Biochemist: A glutamine on a target helix meets both chains of the starting antibody Fv. The target is a DUF6957 domain-containing protein from Gammaproteobacteria.

Target sequence: MKSLKEITELLYASGVPMPGSSMSDEDALSYARKNFPCGNFCLVRDWLWLDIETTDAQRHALEKTQRQPALIYAHQVVFDSERRWDVGDFVRSSLLHQFSKGFHFKTLNSVYLLLGPGSRKRANAGTIACLI

Starting Fv: VH: QVQLQQPGAELVMPGASVKLSCKASGYTFTGYFMHWVKQRPGEGLEWIGEIVPENGDTNDNQKFKGKATLTVDKSSSTAYMQLSSLTSEDSAVYYCARSISPFGFLLGMAYWGQGTSVTVSS VL: DIQMTQSPSSLSASLGGKVTITCKASQDIEDNLAWYQHKPGKGPRLLIHYADILKPGIPSRFSGSGSGRDYSFSISNLEPVDIATYYCLQTYDGFTFGAGTKLELK

Backbone model:
Amino acid sequence: MKSLKEITELLYASGVPMPGSSMSDEDALSYARKNFPCGNFCLVRDWLWLDIETTDAQRHALEKTQRQPALIYAHQVVFDSERRWDVGDFVRSSLLHQFSKGFHFKTLNSVYLLLGPGSRKRANAGTIACLI
Amino acid sequence: QVQLQQPGAELVMPGASVKLSCKASGYTFTGYFMHWVKQRPGEGLEWIGEIVPENGDTNDNQKFKGKATLTVDKSSSTAYMQLSSLTSEDSAVYYCARSISPFGFLLGMAYWGQGTSVTVSS
Amino acid sequence: DIQMTQSPSSLSASLGGKVTITCKASQDIEDNLAWYQHKPGKGPRLLIHYADILKPGIPSRFSGSGSGRDYSFSISNLEPVDIATYYCLQTYDGFTFGAGTKLELK
């Protein structure tokens, strides 16, 4: 098992600053309902973009299945259209399919709208697996 | 509780095809990869391939190209593997197994079915 | 294709003892290795992934180590329930199992 220190450092130590949308929670919710009227969106704050260390072969295999080795871990859910998480919960996304517009983190089944500043970090697959 | 339910046995004719099922329960089916593994009698384990249930995309062991075809039915949470042009070399136990990570990440397999024994009769 | 050479193919050990099984990869696999226990009539059971991460619920008497091409798996305080065949699995590029190690008690 990866040490508690490694996991704690991944989640809480500083990383590379990364911007998100400057919209307020209310404006972001209105935006999300307009742009994703069928749901499958989650508004998050205090988020981490986690790049997953993979081998070249593993990365290629993910890309053949329309995924990239990155995910979002957010300390705060602002709103989840599918009610999978309560407001204030943390959330962990599935793997990235497409990133657009500077804050649309799309997975194969959801969009995570990244609000406010976050950070970007890199971790090995074993450490990431411990977050599940 | 994660469970992968497989039929116990299939008896099939040489040259025919068979479609093996793996019904999943106890987790969000589309959140994980499904893998298939072959074990001939008295032999080790051999990976056949994996499928992404969300969109049906696969990564296959080239050894099984043209032999095994992986599919899913999301509405019934069931994965399938079709074996074609059966010969005696296809007589084996076939396991389905779920990926370790809820993200479908390639770290290996965590939960396994009990296996389906396929016998190709002469 | 990455080949996995698992040793020994079989071994016998006494209750309460310790055994070590090794796997050598044909290239550096960067800790992308898992260990499985397989008993007759059951599906394989994951014990360890990423070389040394014990799956939750697996007793701490199971351990994994190694790096690069060379990996080891150990069981201490052997119990009758540990009679099984053990496999390594590389996950670096596709999946390749070792040939297996059959463990018997003396």
């Amino acid at each position: 098992m990866k040490s508690l220190k490694e996991i704690t450092e991944l989640l809480y130590a500083s990383g590379v600053p990364m911007p998100g949308s400057s919209m307020s929670d209310e404006d972001a919710l209105s935006y999300a309902r307009k742009n994703f009227p069928c749901g499958n969106f989650c508004l998050v704050r205090d988020w981490l973009w986690l790049d997953i260390e993979t081998t070249d072969a593993q990365r290629h295999a993910l890309e053949k299945t329309q995924r990239q080795p990155a995910l979002i871990y957010a300390h705060q859910v602002v709103f989840d259209s599918e009610r999978r998480w309560d407001v204030g919960d943390f959330v962990r996304s599935s793997l990235l399919h497409q990133f657009s517009k500077g804050f649309h983190f799309k997975t194969l089944n959801s969009v995570y709208l990244l609000l406010g500043p976050g950070s970007r970090k890199r971790a090995n697959a074993g450490t990431i697996a411990c977050l599940i | 509780q994660v469970q992968l339910q497989q039929p116990g046995a299939e008896l099939v004719m040489p040259g025919a095809s068979v479609k093996l099922s793996c019904k999943a329960s106890g987790y969000t089916f589309t959140g994980y990869f499904m893998h298939w593994v072959k074990q001939r009698p008295g032999e080790g384990l051999e990976w056949i391939g994996e499928i992404v249930p969300e969109n049906g995309d696969t990564n296959d062991n080239q050894k099984f190209k043209g032999k095994a075809t992986l599919t899913v039915d999301k509405s019934s949470s069931t994965a399938y593997m079709q074996l074609s042009s059966l010969t005696s070399e296809d007589s084996a136990v076939y396991y389905c197994a779920r990926s370790i990570s809820p993200f479908g990440f390639l770290l290996g397999m965590a939960y396994w079915g009990q296996g389906t024994s396929v016998t190709v009769s002469s | 294709d990455i080949q996995m050479t698992q040793s020994p193919s079989s071994l016998s050990a006494s209750l309460g003892g310790k055994v070590t099984i090794t796997c050598k990869a044909s290239q550096d696999i960067e800790d992308n290795l898992a260990w499985y226990q397989h008993k007759p009539g059951k599906g394989p059971r994951l014990l360890i992934h990423y070389a040394d991460i014990l799956k939750p619920g697996i007793p701490s008497r199971f351990s994994g180590s190694g790096s690069g091409r060379d990996y080891s798996f150990s069981i201490s305080n052997l119990e009758p329930v540990d009679i099984a065949t053990y496999y390594c699995l590389q996950t670096y590029d596709g999946f390749t199992f070792g040939a297996g190690t059959k463990l018997e008690l003396k």

Structural biologist: The complexes are models, and every binding outcome is predicted from them, not measured. Numbering is sequential along each chain; binder residues are marked VH or VL, and unmarked ones are the target's. Each trial is compared with the parent sequence, the best so far.

Biochemist: What does VH F105Y do?

Structural biologist: It is predicted to be tolerated, with no gain. In CDR-H3, VH Phe105 rests against Leu62. Tyrosine shifts to Ala61 while VH Leu106 takes over Leu62, which may even things out.

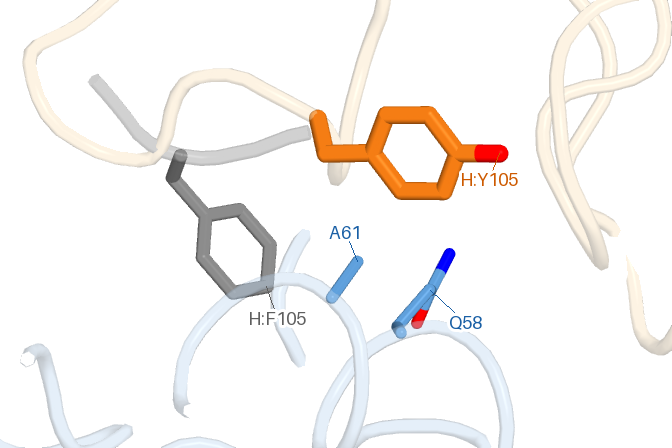
VH F105Y near Gln58 and Ala61, old binder overlaid on the new pose, with the old side chain gray, the new orange and target residues blue. Only one of the repeated predictions is pictured each time, with dashes for its possible hydrogen bonds; the text follows the consensus of the predictions, so the two can differ.

Biochemist: And VH D57T/VL Y50K?

Structural biologist: Predicted affinity decreases. In CDR-H2, VH Thr57 keeps Thr65 but lacks the aspartate's hydrogen bond to Gln66, which VH Asn55 picks up. VH Asn59 loses its bond to the Ala61 backbone. In CDR-L2, VL Tyr50 lies against Lys2, Asn124 and Gly126, whereas lysine finds no stable partner, perhaps repelled by Lys2.

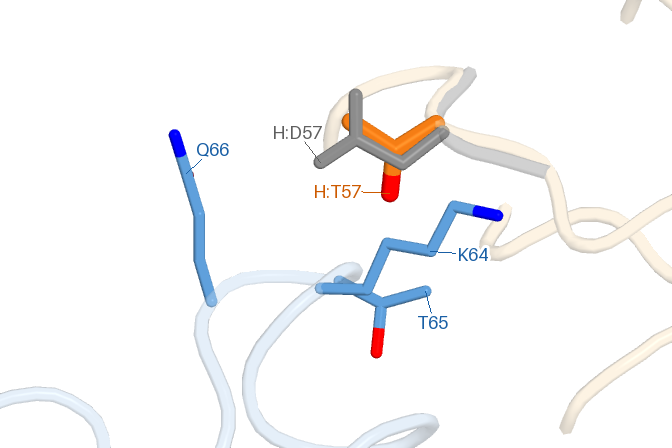
VH D57T beside Lys64, Thr65 and Gln66.

Biochemist: What about VH F103Y/L106T with VL Y50W?

Structural biologist: That is expected to be a much weaker binder, and no reliable binding mode emerges. In the parent sequence, VH Phe103 contacts Leu71, Leu95 and Ile132, and VH Leu106 contacts Gln58. Added hydroxyls may suit this largely hydrophobic area poorly, but the bulkier VL Trp50 could also be responsible.

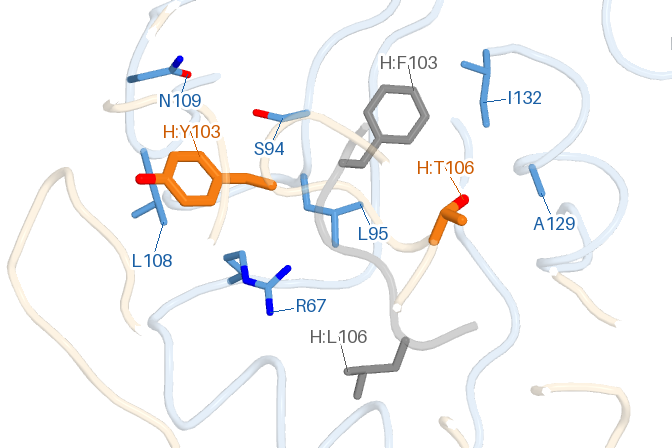
VH F103Y/L106T with Arg67, Ser94, Leu95 and Ile132.

Biochemist: VH E54S alone?

Structural biologist: It is computed to be strongly unfavorable. VH Glu54 reaches from CDR-H2 to Leu108 and Asn109. Serine may be too short to do the same here, though the complex is too uncertain to tell.

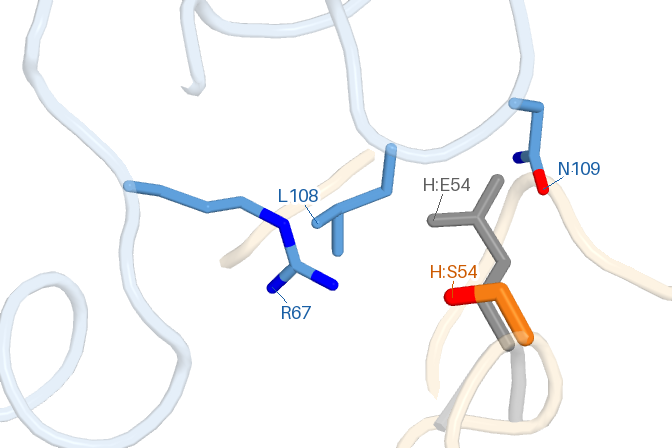
VH E54S near Arg67, Leu108 and Asn109.

Biochemist: How does VH F103L fare?

Structural biologist: Predicted affinity increases, so it enters the parent sequence. Leucine keeps Leu95 but gives up the ring's contacts with Leu71 and Ile132. VH Ser101 now meets Ile132 and VH Leu107 meets Ala129, while VH Asp57 loses its bond to Gln66. A smaller hydrophobic residue may let this version of the loop settle better.

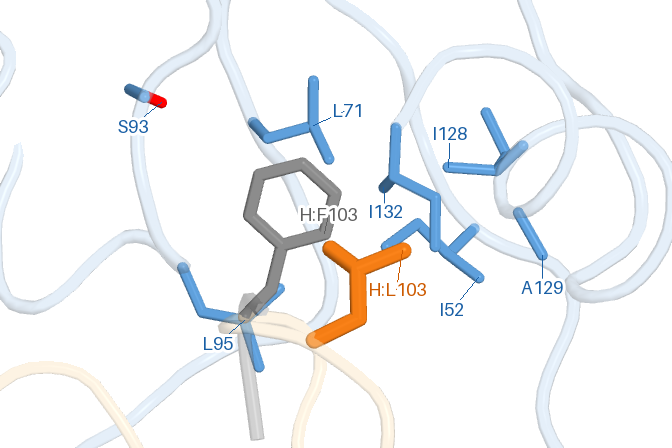
VH F103L among Leu71, Leu95, Ile128 and Ile132.

Biochemist: And VH G31E/P102D/F105L?

Structural biologist: The combination is expected to help and is carried forward. VH Asp102 keeps the proline's contact with Ser94 and adds a salt bridge to Arg92; another appears between VH Glu50 and Arg67. VH Leu105 retains Gln58 and Ala61 but releases Leu62, and VH Glu31, like the glycine, only grazes Asn109. Charge pairing is a plausible reason, though no substitution is isolated.

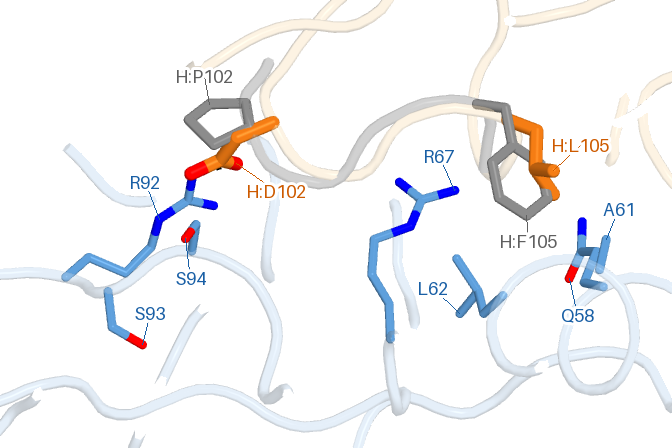
VH P102D/F105L with Gln58, Ala61, Arg67 and Arg92.

Biochemist: What happens with VH L103V/L107P?

Structural biologist: It is expected to hurt. VH Leu103 now spans Leu95, Ile128 and Ala129; the shorter valine reaches only Leu95. Proline gives up VH Leu107's contact with Ala125 and may constrain the backbone. Neighboring leucines find new partners, but the salt bridge to Arg67 disappears.

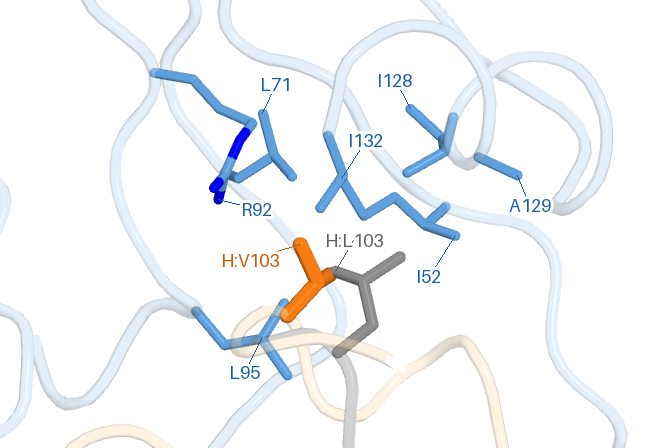
VH L103V near Leu95, Ile128 and Ala129.

Biochemist: VH N59Q/VL Y92Q?

Structural biologist: Predicted affinity decreases sharply. Both glutamines stay in contact, but the hydrogen bonds from VH Asn59 to the Ala61 backbone and from the VL Tyr92 backbone, in CDR-L3, to Thr55 vanish. The Arg67 salt bridge goes too, while VH Leu103 gains contacts. That suggests the Fv shifts on its site.

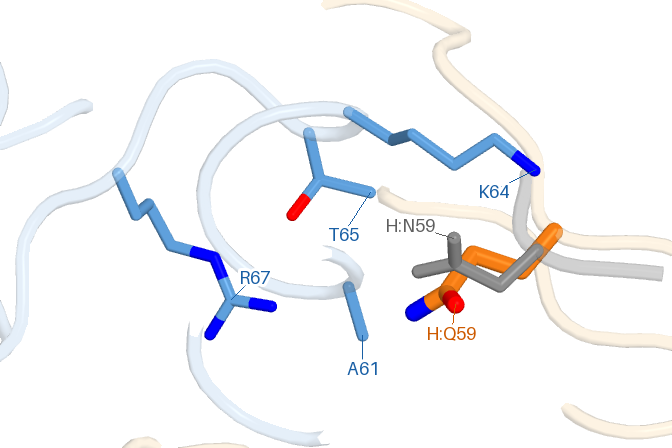
VH N59Q beside Ala61, Lys64 and Thr65.

Biochemist: Suppose the phenylalanine returns, with VH L103F?

Structural biologist: Predicted affinity is essentially unchanged, and leucine stays. The ring keeps the leucine's partners and adds Leu71, while VH Leu105 loses Gln58. Leucine's earlier advantage apparently depends on the surrounding sequence.

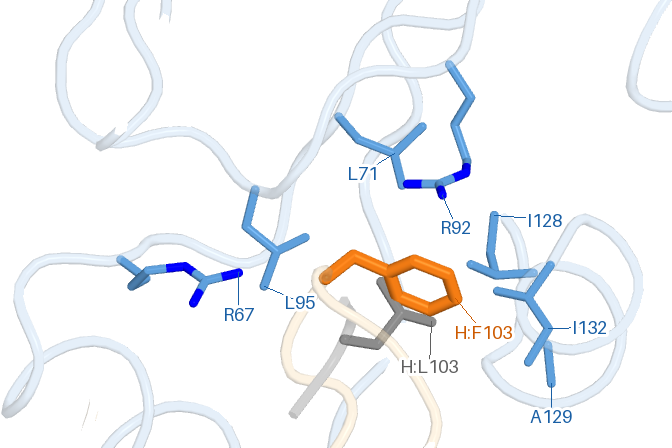
VH L103F among Leu71, Leu95, Ile128 and Ala129.

Biochemist: And VH D102P/L103N/L105F?

Structural biologist: It is predicted to be severely damaging, with no dependable placement of the Fv. Proline cannot form the Arg92 salt bridge, and asparagine puts a polar amide where leucine meets hydrophobic side chains. VH Pro102 and VH Phe105 both occur in earlier parent sequences, so suspicion falls on VH Asn103, without proof.

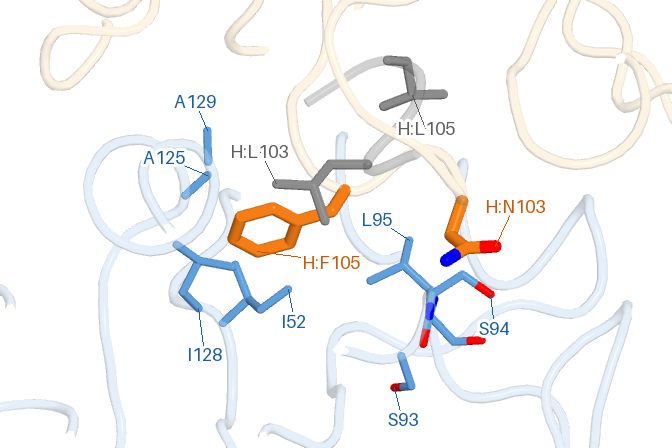
VH L103N/L105F overlaid on the earlier pose, near Leu95, Ala125 and Ile128.

Biochemist: In CDR-H1, what about VH T30I/F33A?

Structural biologist: That is expected to be a stronger binder and becomes the parent sequence. VH Ile30 merely brushes Asn109, as threonine does, and VH Ala33 gives up the phenylalanine's contact with Arg67. The contacts don't explain the gain.

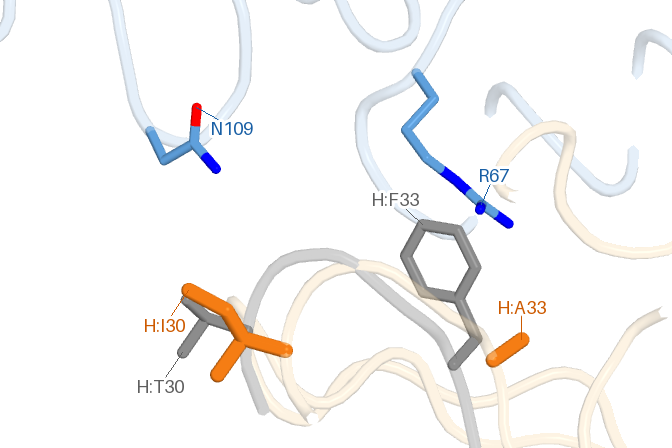
VH T30I/F33A with Arg67 and Asn109.

Biochemist: Then VH I30V?

Structural biologist: It is computed to be neutral, so isoleucine remains. Valine loses even the faint contact with Asn109, suggesting that this contact contributes little.

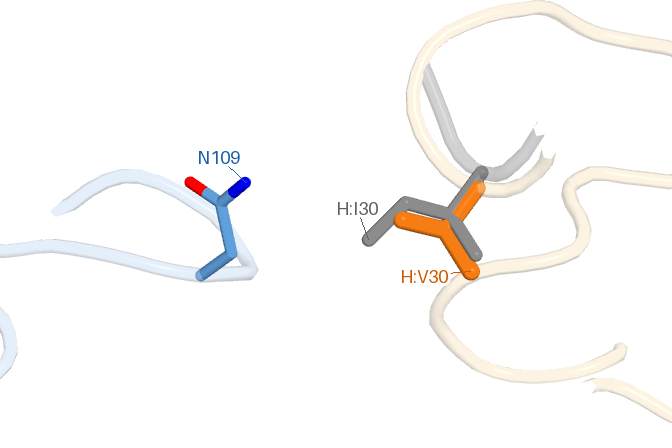
VH I30V near Asn109.

Biochemist: VL I53Q?

Structural biologist: Predicted affinity holds about level, and the parent sequence stands. In CDR-L2, isoleucine touches Lys2 and Gly126, while glutamine keeps only Gly126. This spot seems to accept a polar side chain.

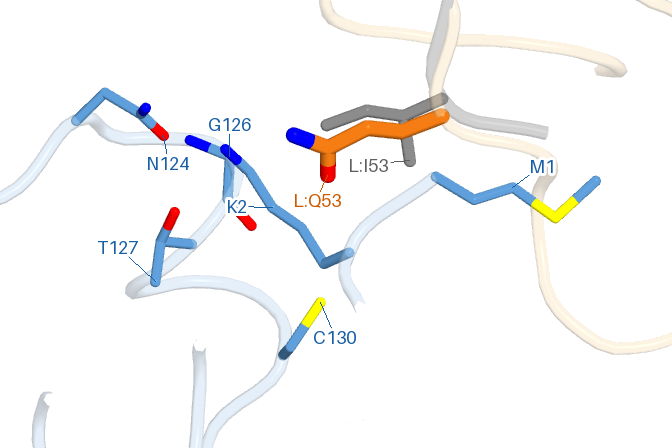
VL I53Q beside Lys2 and Gly126.

Biochemist: And next door, VL D52E?

Structural biologist: It is predicted to be tolerated but is not adopted. VL Asp52 forms a backbone-to-backbone hydrogen bond with Met1, which the glutamate hardly contacts. A bond to the flexible chain terminus may be worth little.

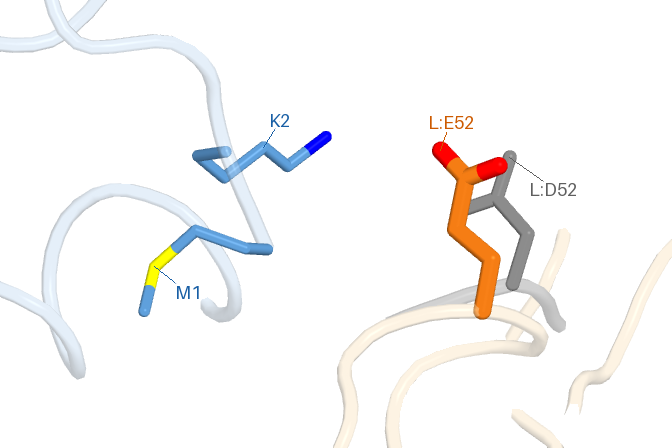
VL D52E near Met1 and Lys2.

Biochemist: What about VH E54S/D57N with VL Y92L?

Structural biologist: It is computed to be unfavorable. VH Ser54 keeps Leu108 and the hydrogen bond to Asn109, so serine can reach here, but it no longer packs against Asn109, which VH Ile30 now engages. VH Asn57 stays on Thr65. VL Leu92 touches Thr55 without the tyrosine's backbone hydrogen bond, and VH Leu105 loses Gln58. Any of these losses may contribute.

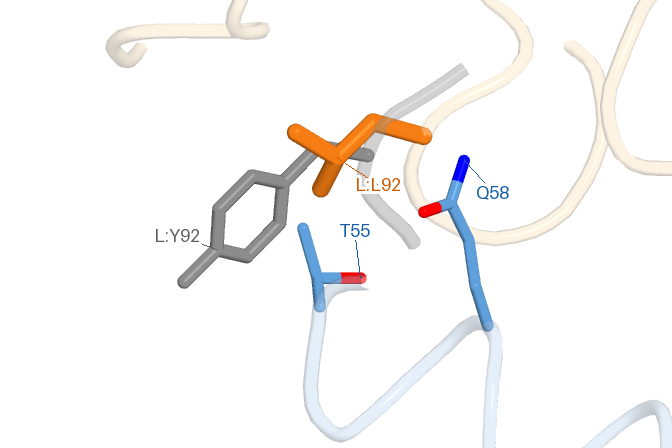
VL Y92L with Thr55 and Gln58.

Biochemist: Which design comes out best?

Structural biologist: The one carrying VH T30I/G31E/F33A/P102D/F103L/F105L, with VL unchanged. It is expected to be a much stronger binder than the starting Fv, and its interface is modeled with confidence.

Final Fv: VH: QVQLQQPGAELVMPGASVKLSCKASGYTFIEYAMHWVKQRPGEGLEWIGEIVPENGDTNDNQKFKGKATLTVDKSSSTAYMQLSSLTSEDSAVYYCARSISDLGLLLGMAYWGQGTSVTVSS VL: DIQMTQSPSSLSASLGGKVTITCKASQDIEDNLAWYQHKPGKGPRLLIHYADILKPGIPSRFSGSGSGRDYSFSISNLEPVDIATYYCLQTYDGFTFGAGTKLELK

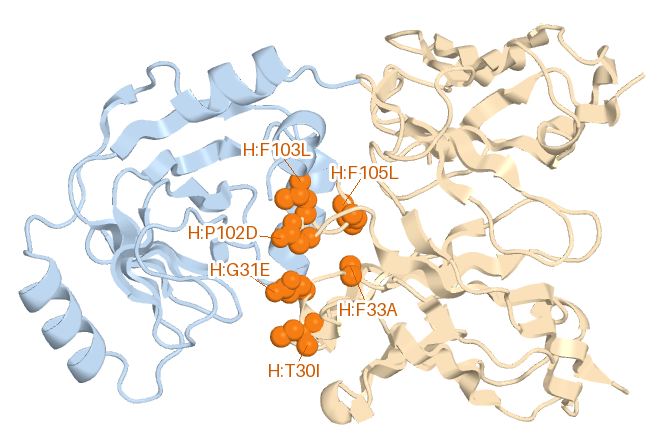
The final complex, target pale blue and binder pale orange, with side chains that differ from the start as orange spheres.

Biochemist: So what does this target want from a binder?

Structural biologist: The predictions favor a hydrophobic CDR-H3 flanked by polar contacts. That means leucine or phenylalanine at VH 103 against Leu95, Ile128 and Ala129, and leucines at VH 105 to 107 along the helices bearing Gln58 and Ala125. Acidic VH Asp102 and VH Glu50 pair with Arg92 and Arg67, and VH Glu54 covers Leu108 and Asn109. Hydrogen bonds link VH Asn59 to Ala61, VL Asn32 and VL Thr91 to Gln58, and VL Tyr92 to Thr55. VH 33 needs no ring, and VH 30, VL 52 and VL 53 allow some variation.

The predictions argue against serine at VH 54. With less certainty, since these substitutions come in combinations, they also disfavor small or polar residues at VH 103, threonine at VH 106, proline at VH 107, and replacing VH Asp57, VH Asn59, VL Tyr50 or VL Tyr92.